Shaping a nanobody to the helical face of a peptidylprolyl isomerase

The site on this peptidylprolyl isomerase posed a problem of mixed chemistry. One helix presented the nonpolar A12, L13 and V16 between the acidic E11 and E15 and the basic K20, with a polar stretch around H34 nearby. A binder had to cover the greasy patch without stranding the charged and polar groups around it. All structures and outcomes here came from a structure prediction model and may differ from real binding.

Target sequence: MRAAHIVVDNEALAEVLLTKAKAGADFSLLARTHSKDPSGSDGGDLGPFKPGDLIPAFEQLVQSLAPGDVGGALKTPRGFHVIKRIY

Starting nanobody, numbered sequentially along the chain: EVQLVESGGGLVQPGGSLRLSCAASGGTSSINVRGWFRQAPGKEREFVAAIDIDDGTAAYADSVKGRFTISADNSKNTAYLQMNSLKPEDTAVYYCAKIDTGKPGDWGQGTLVTVSS

Predicted starting complex, target first:
Amino acid sequence: MRAAHIVVDNEALAEVLLTKAKAGADFSLLARTHSKDPSGSDGGDLGPFKPGDLIPAFEQLVQSLAPGDVGGALKTPRGFHVIKRIY
Amino acid sequence: EVQLVESGGGLVQPGGSLRLSCAASGGTSSINVRGWFRQAPGKEREFVAAIDIDDGTAAYADSVKGRFTISADNSKNTAYLQMNSLKPEDTAVYYCAKIDTGKPGDWGQGTLVTVSS
Repeated sequence: MRAAHIVVDNEALAEVLLTKAKAGADFSLLARTHSKDPSGSDGGDLGPFKPGDLIPAFEQLVQSLAPGDVGGALKTPRGFHVIKRIY
Repeated sequence: EVQLVESGGGLVQPGGSLRLSCAASGGTSSINVRGWFRQAPGKEREFVAAIDIDDGTAAYADSVKGRFTISADNSKNTAYLQMNSLKPEDTAVYYCAKIDTGKPGDWGQGTLVTVSS
């Protein structure tokens, strides 16, 4: 599997970004603009991962998405995540 | 520093309506998103609704979709939460936040909404 994410500290911002992304906004641009995670400068791309590489809630959400779909907001200790499944 | 003033709370019967206002003063940030949160006694604060004031993109919690509408008057730096078809479970203190990049919002004192017959 492969996914990208946007991480922010505020749930309201995450929900607005999720809505924009589901409406077709450029996910990579949203990540570069808003994400506090280091991956944000790379469009939020986490690269390929296998089951067990990431926290279970994140992987379960990605598995529930079709490729190209966006989900969230997922709360973790790092903040609120807007997640796009790449494949 | 941005100051936020919530108003419009009160006591209303089930099925009634209220409009909350969130006026900001003091300045502007590069992110122009307003959010409403609420906290009922004995419960965690929960997200209600948010709007990007610049383009009007709005997001809602599932529990309020179809009943609450968030809007904005950018010329007055004010967001509004129209709450229709109110239920007893909507009883809470409602808090407004202006969203800064990457920060959890500080909460003001809020405005109390009580829905009771």

In the starting model, the nanobody's framework residue F37 lay against target A12, and F47 against E11, A12 and E15. From CDR2, A50 touched target A12, A59 touched E15, T57 spanned V16, T19 and K20, and D52 and D55 formed salt bridges with K20. In CDR3, I99 covered target N10, A12 and L13. All mutations were in the nanobody, and each variant was built on and compared with the reference, the best design up to that point.

K103R exchanged a CDR3 lysine that only grazed target D9 and N10. The variant ranked about level with the reference and was not kept. The arginine found no steady partner, so swapping one positive side chain for another probably mattered little at this edge.

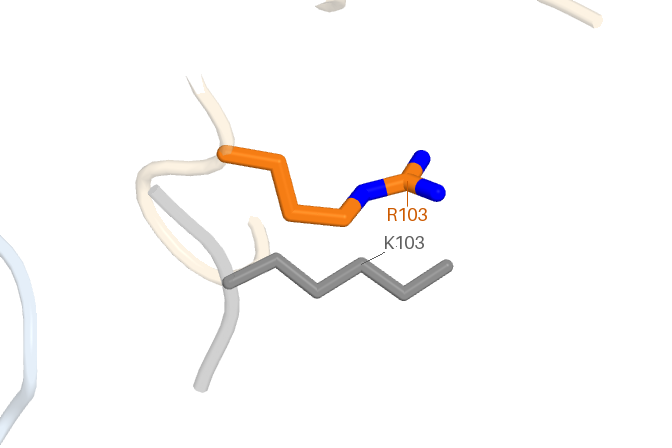
K103R, with the old binder laid onto the new pose and no target residue near enough to draw; close-ups show old side chains in gray, new ones in orange and target residues in blue. In every panel, a dashed line is a polar contact in that particular model; a bond that most other predictions lack is treated as absent in the text.

T101S, G102R and K103R were then combined in CDR3, where T101 had brushed target H34, G102 had brushed D9, and K103 both D9 and N10. This variant outperformed the reference in silico and replaced it. S101 packed against target H34 and hydrogen-bonded to it, while R102 made hydrogen bonds to the backbone of target T33 and S35. R103 again had no steady contact. Nanobody I31 also gained target H34 and nanobody V33 gained V16, although I99 lost A12. The new polar contacts plausibly helped, but the credit belonged to the set.

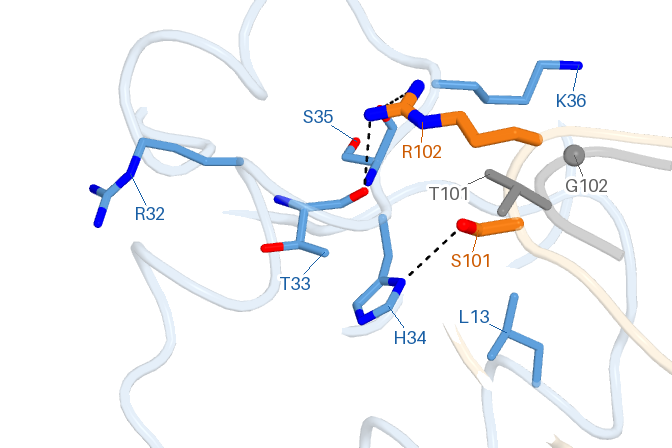
G102R and T101S near target T33, H34 and S35, with the old binder laid onto the new pose.

D55R reversed the charge of a CDR2 residue that formed a salt bridge with target K20. The variant was expected to be a far weaker binder and was discarded. The model could not place it with confidence. Trading an attraction to the lysine for a repulsion was the likely cause.

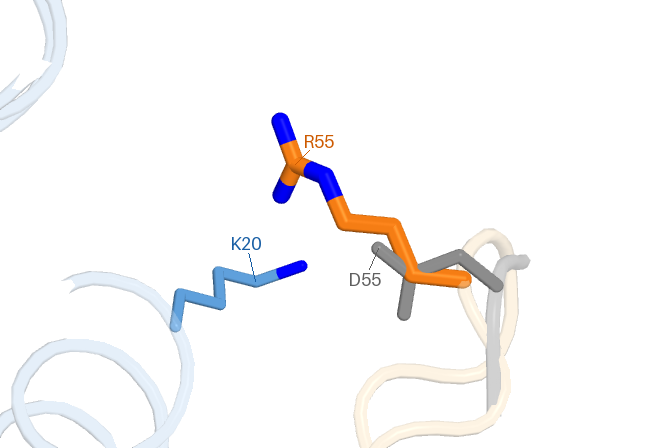
D55R beside target K20, with the variant laid onto the earlier design's pose.

I31T put a smaller, polar residue in CDR1, where the isoleucine rested on target L13 and H34. The ranking hardly moved, and the reference stayed. Threonine only skimmed both residues, while nanobody A59 gained contact with target V16. Close packing at position 31 seemed dispensable.

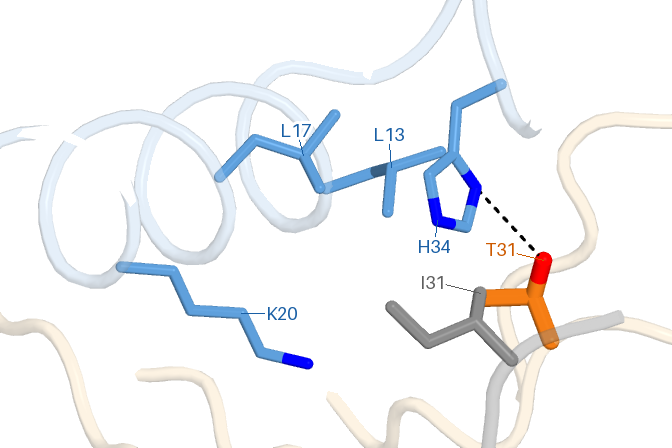
I31T near target L13 and H34.

R102E replaced the arginine that bonded to the backbone of target T33 and S35. The mutation was expected to reduce affinity and was dropped. Glutamate held no steady contact, and the bond from nanobody S101 to target H34 disappeared, though A59 and I99 gained some packing. Arginine can donate hydrogen bonds to backbone carbonyls and glutamate cannot, which probably explained the loss.

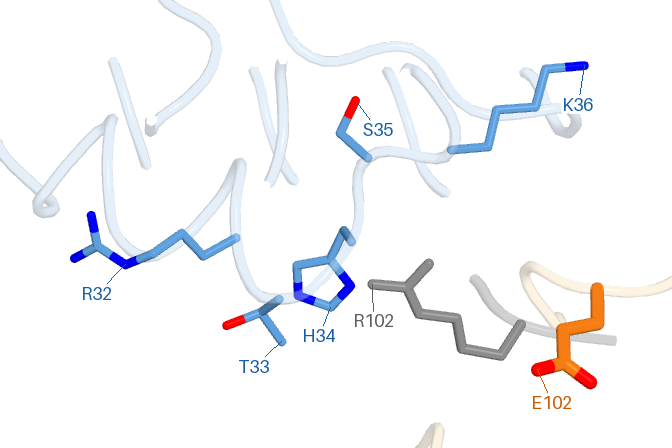
R102E near target R32, T33, H34 and S35.

A59L enlarged the CDR2 alanine that sat against target E15. It ranked far lower and was set aside. No reliable pose emerged, suggesting that leucine did not fit where a methyl group already met the helix.

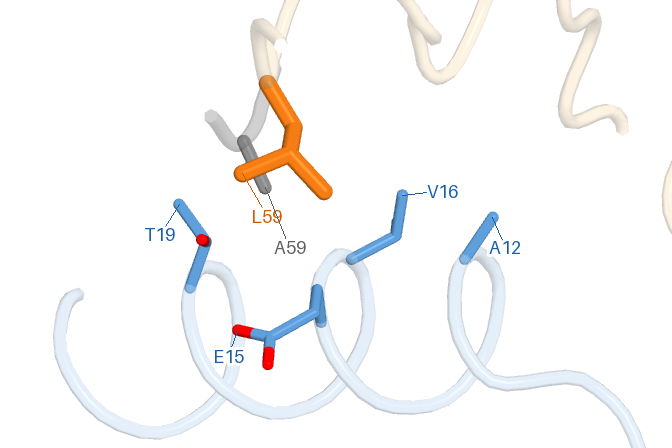
A59L near target A12, E15, V16 and T19.

G105A added a methyl group to a CDR3 glycine with no steady target contact. The result was a better predicted binder and became the reference. The alanine made only glancing contact with target N10, too little to explain the gain. It may have steadied the loop, since alanine allows fewer backbone shapes than glycine.

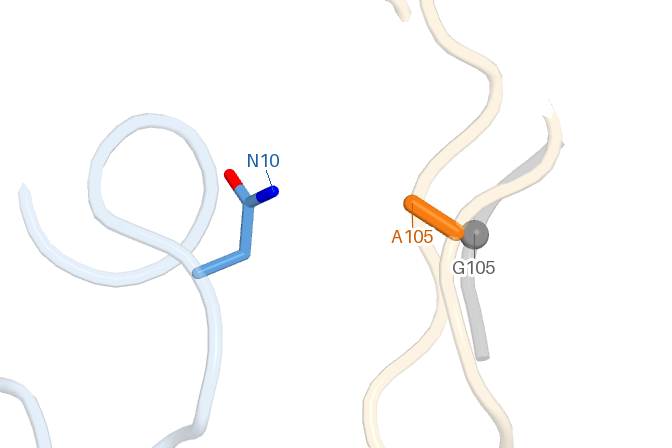
G105A beside target N10.

I31T was tried on this new reference, where the isoleucine still lay on target L13 and H34. The two designs ranked about equally, and isoleucine was retained. Threonine again barely reached either residue. Nanobody R102 picked up a bond to the backbone of target S35, and nanobody V33 lost V16. The position appeared to tolerate a smaller side chain in both backgrounds.

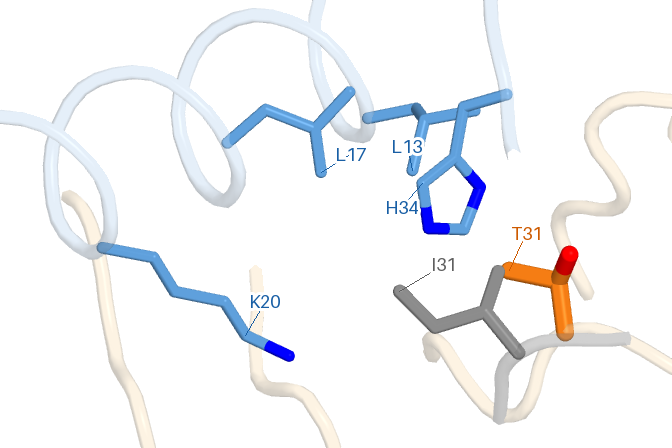
I31T among target L13, L17, K20 and H34.

D52W put a large aromatic ring in place of a CDR2 aspartate that packed on target K20 and formed a salt bridge with it. The variant underperformed in silico and was not kept. Tryptophan spread over target L13, V16, L17, K20 and H34, but the salt bridge was gone and nanobody I31 lost L13. Broader contact apparently did not repay the lost charge pairing.

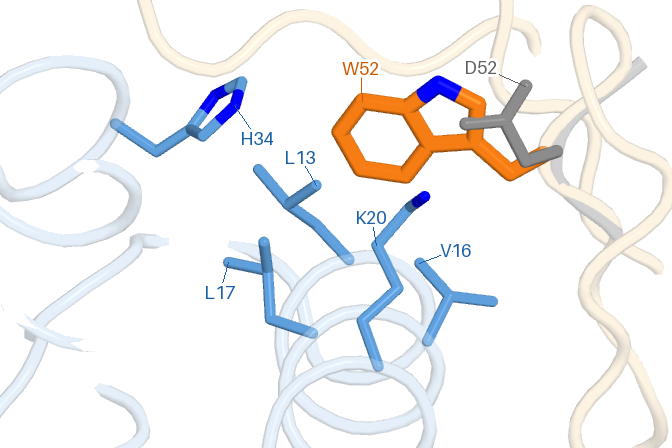
D52W among target L13, V16, L17, K20 and H34.

I51G removed a CDR2 side chain at a position that scarcely touched target V16. It ranked lower, leaving the reference in place. The faint contact persisted, and nanobody T57 even gained a hydrogen bond to target K20, so the contacts did not explain the decline. The isoleucine may have supported the nanobody's own fold.

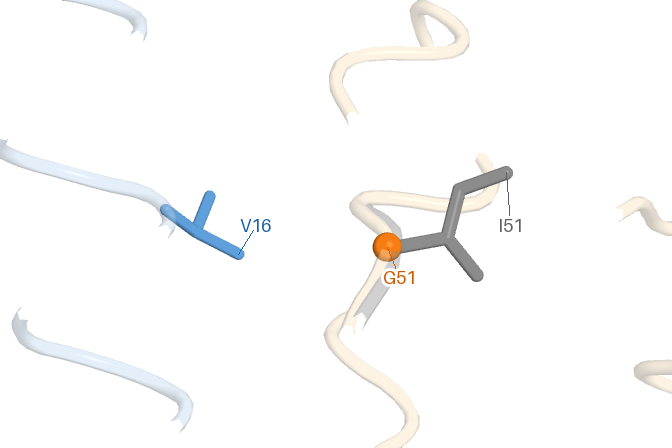
I51G near target V16.

A59M placed a long, flexible side chain where alanine met target E15. This was a much poorer predicted binder and was discarded. As with leucine, the model found no convincing pose. Because both branched and unbranched replacements fared badly, size was probably the obstacle.

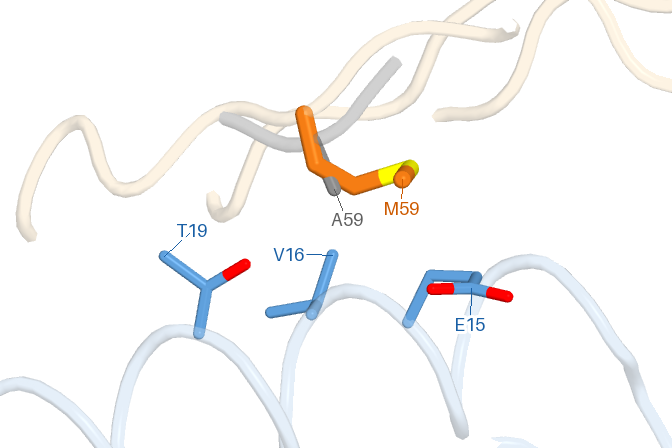
A59M near target E15, V16 and T19.

S101L replaced the CDR3 serine that both packed against and hydrogen-bonded to target H34. Predicted affinity was essentially unchanged, and serine stayed. Leucine kept the packing without the bond. Nanobody I99 shifted from target L13 to A12, while I31 lost target H34 and nanobody V33 lost V16. The serine's hydrogen bond did not seem essential.

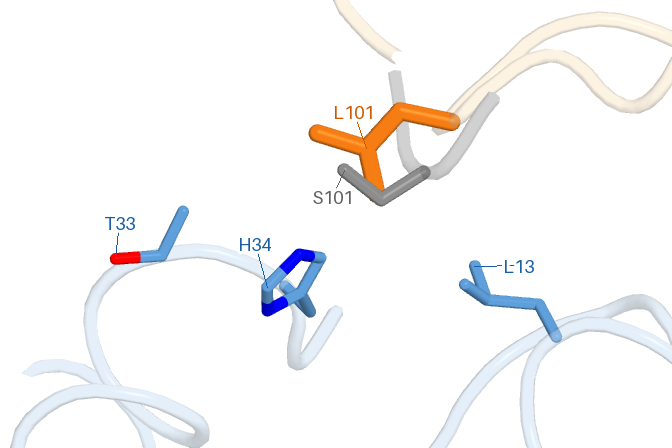
S101L near target L13, T33 and H34.

I99P introduced proline into CDR3, where isoleucine lay on target N10 and L13. The mutation was expected to enhance affinity and was carried forward. Proline kept both contacts, and nanobody F37 gained target E11, although S101 lost its bond to H34. The ring may have held the loop in a suitable shape while still offering a nonpolar surface.

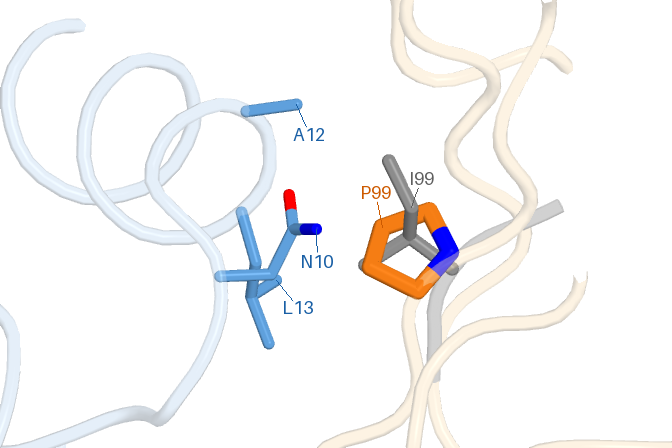
I99P near target N10, A12 and L13.

R34M removed the charge from a nanobody CDR1 residue that had no steady contact with the target. The variant neither outperformed nor underperformed appreciably, and was not adopted. Methionine made no steady contact either, consistent with a position outside the interface.

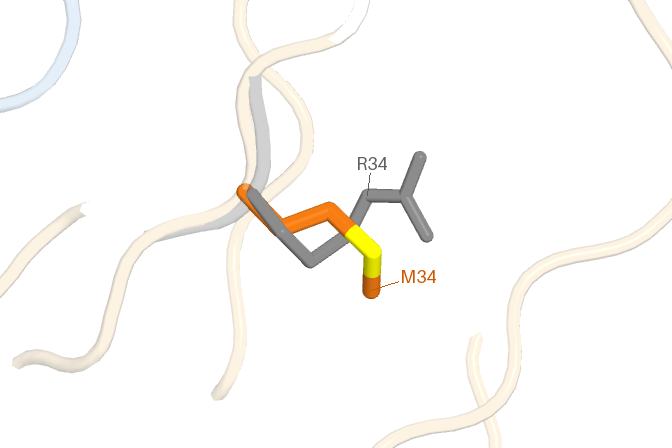
R34M, with no target residue near enough to draw.

A50T, D55Y and S101A together altered the residues that met target A12, K20 and H34, respectively. The combination ranked far below the reference and was dropped. Its pose was too uncertain for contacts to be read. Losing the D55 salt bridge or crowding target A12 could have contributed, but no mutation could be singled out.

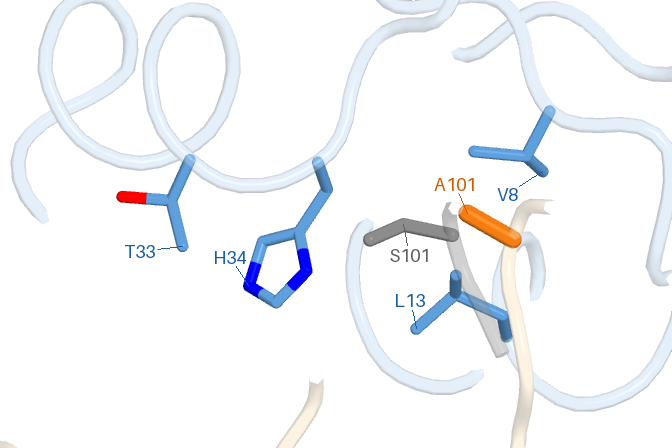
S101A near target L13, T33 and H34.

I31L, V33F and I51R came as another set. Nanobody I31 had rested on target L13 and H34, nanobody V33 had rested on V16, and I51 had grazed V16. A much weaker binder was predicted, and the reference stood. L31 had no steady contact, F33 lay on target L13 instead of V16, and R51 still only grazed V16. Nanobody P99 lost target N10 and S101 lost H34, while A59 gained V16 and the K98 backbone bonded to N10. The added bulk may have unsettled the packing across the site.

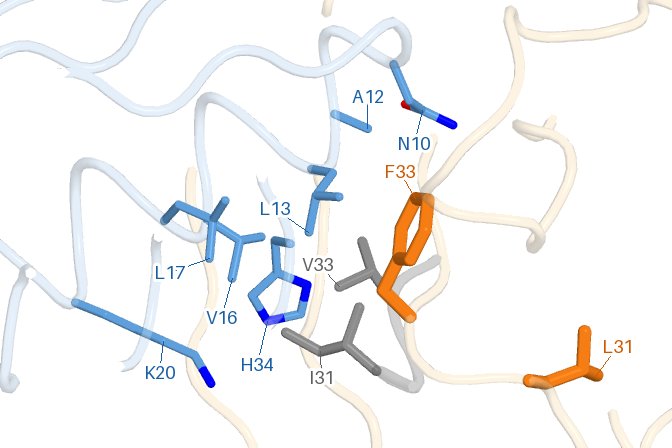
V33F and I31L near target L13, V16 and H34.

V33F was also combined with I51L and A58M, at positions that had packed on target V16, brushed V16 and brushed T19, respectively. This variant underperformed by a wide margin in silico and was not kept. F33 again lay on target L13, L51 had no steady contact, and M58 barely reached T19. Nanobody I31 lost target L13 and H34, and F47 lost E11. The phenylalanine at 33 was a suspect in both sets, but position 51 had also changed each time.

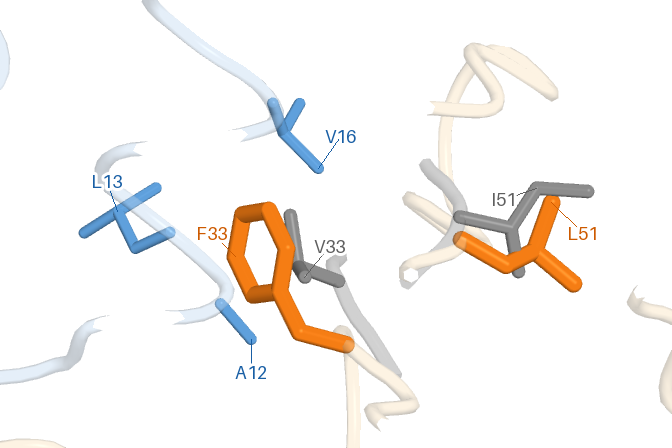
V33F and I51L near target A12, L13 and V16.

I31F, D55N and R102F jointly changed the residues that packed on target L13 and H34, paired with K20, and bonded to the backbone of T33 and S35. The set was expected to reduce affinity sharply and was discarded. No dependable pose was found. Removing polar anchors on both sides of the site at once was a plausible cause, though the individual effects were unknown.

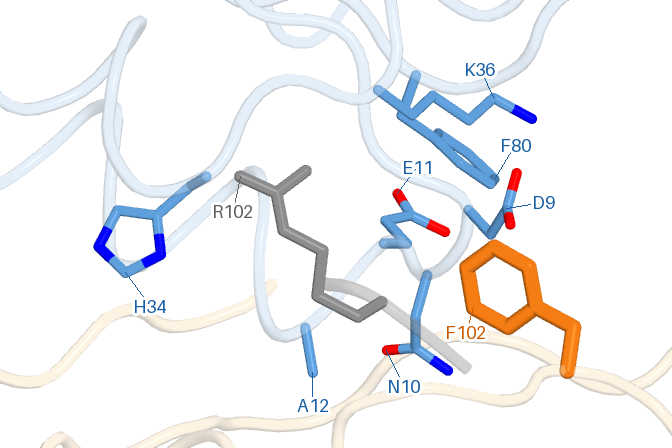
R102F near target D9, N10, H34 and K36, with the variant laid onto the earlier design's pose.

I53W enlarged a CDR2 residue with no steady target contact. The variant was a poorer predicted binder, so the reference was retained. Tryptophan made no steady contact either. Nanobody R102 lost its bond to the backbone of target T33, while S101 regained its bond to H34. Any effect was probably indirect, and the contacts left it largely unexplained.

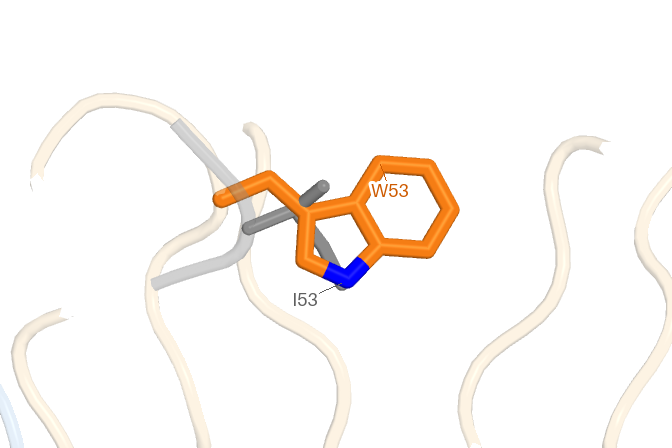
I53W, with no target residue near enough to draw.

The best design overall carried I99P, T101S, G102R, K103R and G105A, all in CDR3. It ranked far higher than the starting nanobody, and its interface was predicted with confidence.

Final nanobody: EVQLVESGGGLVQPGGSLRLSCAASGGTSSINVRGWFRQAPGKEREFVAAIDIDDGTAAYADSVKGRFTISADNSKNTAYLQMNSLKPEDTAVYYCAKPDSRRPADWGQGTLVTVSS

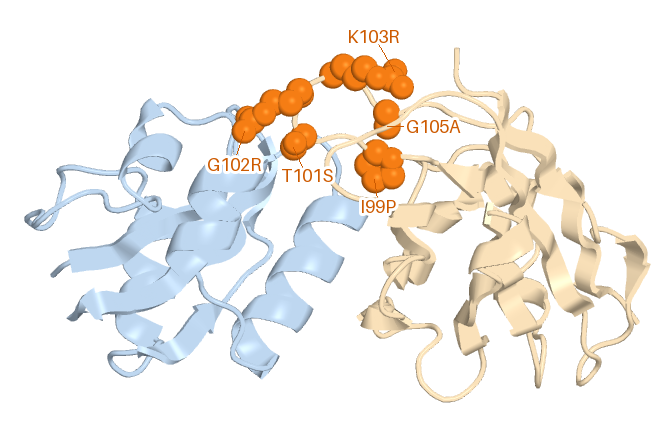
The final complex, with the target in pale blue, the nanobody in pale orange and the side chains that differ from the start as orange spheres.

The predictions favored a binder that covered the nonpolar helix face closely and met its borders with polar partners. Framework F37 and F47 lay over target E11 and A12, though neither was varied, with the small A50 on A12 and nanobody V33 on V16. Position 59, against target E15, did best as alanine. Target K20 called for acidic residues at 52 and 55, with T57 adding a hydrogen bond. On the other side, arginine at 102 suited the backbone of target T33 and S35, while positions 31 and 101 tolerated some change near H34. In CDR3, proline at 99 over target N10 and L13 and alanine at 105 were preferred, possibly for restraining the loop.

The predictions argued against bulk at 59, giving up either aspartate beside target K20, an acid at 102, glycine at 51 and tryptophan at 53. Phenylalanine at 33 was also doubtful, although it was only tried alongside other mutations.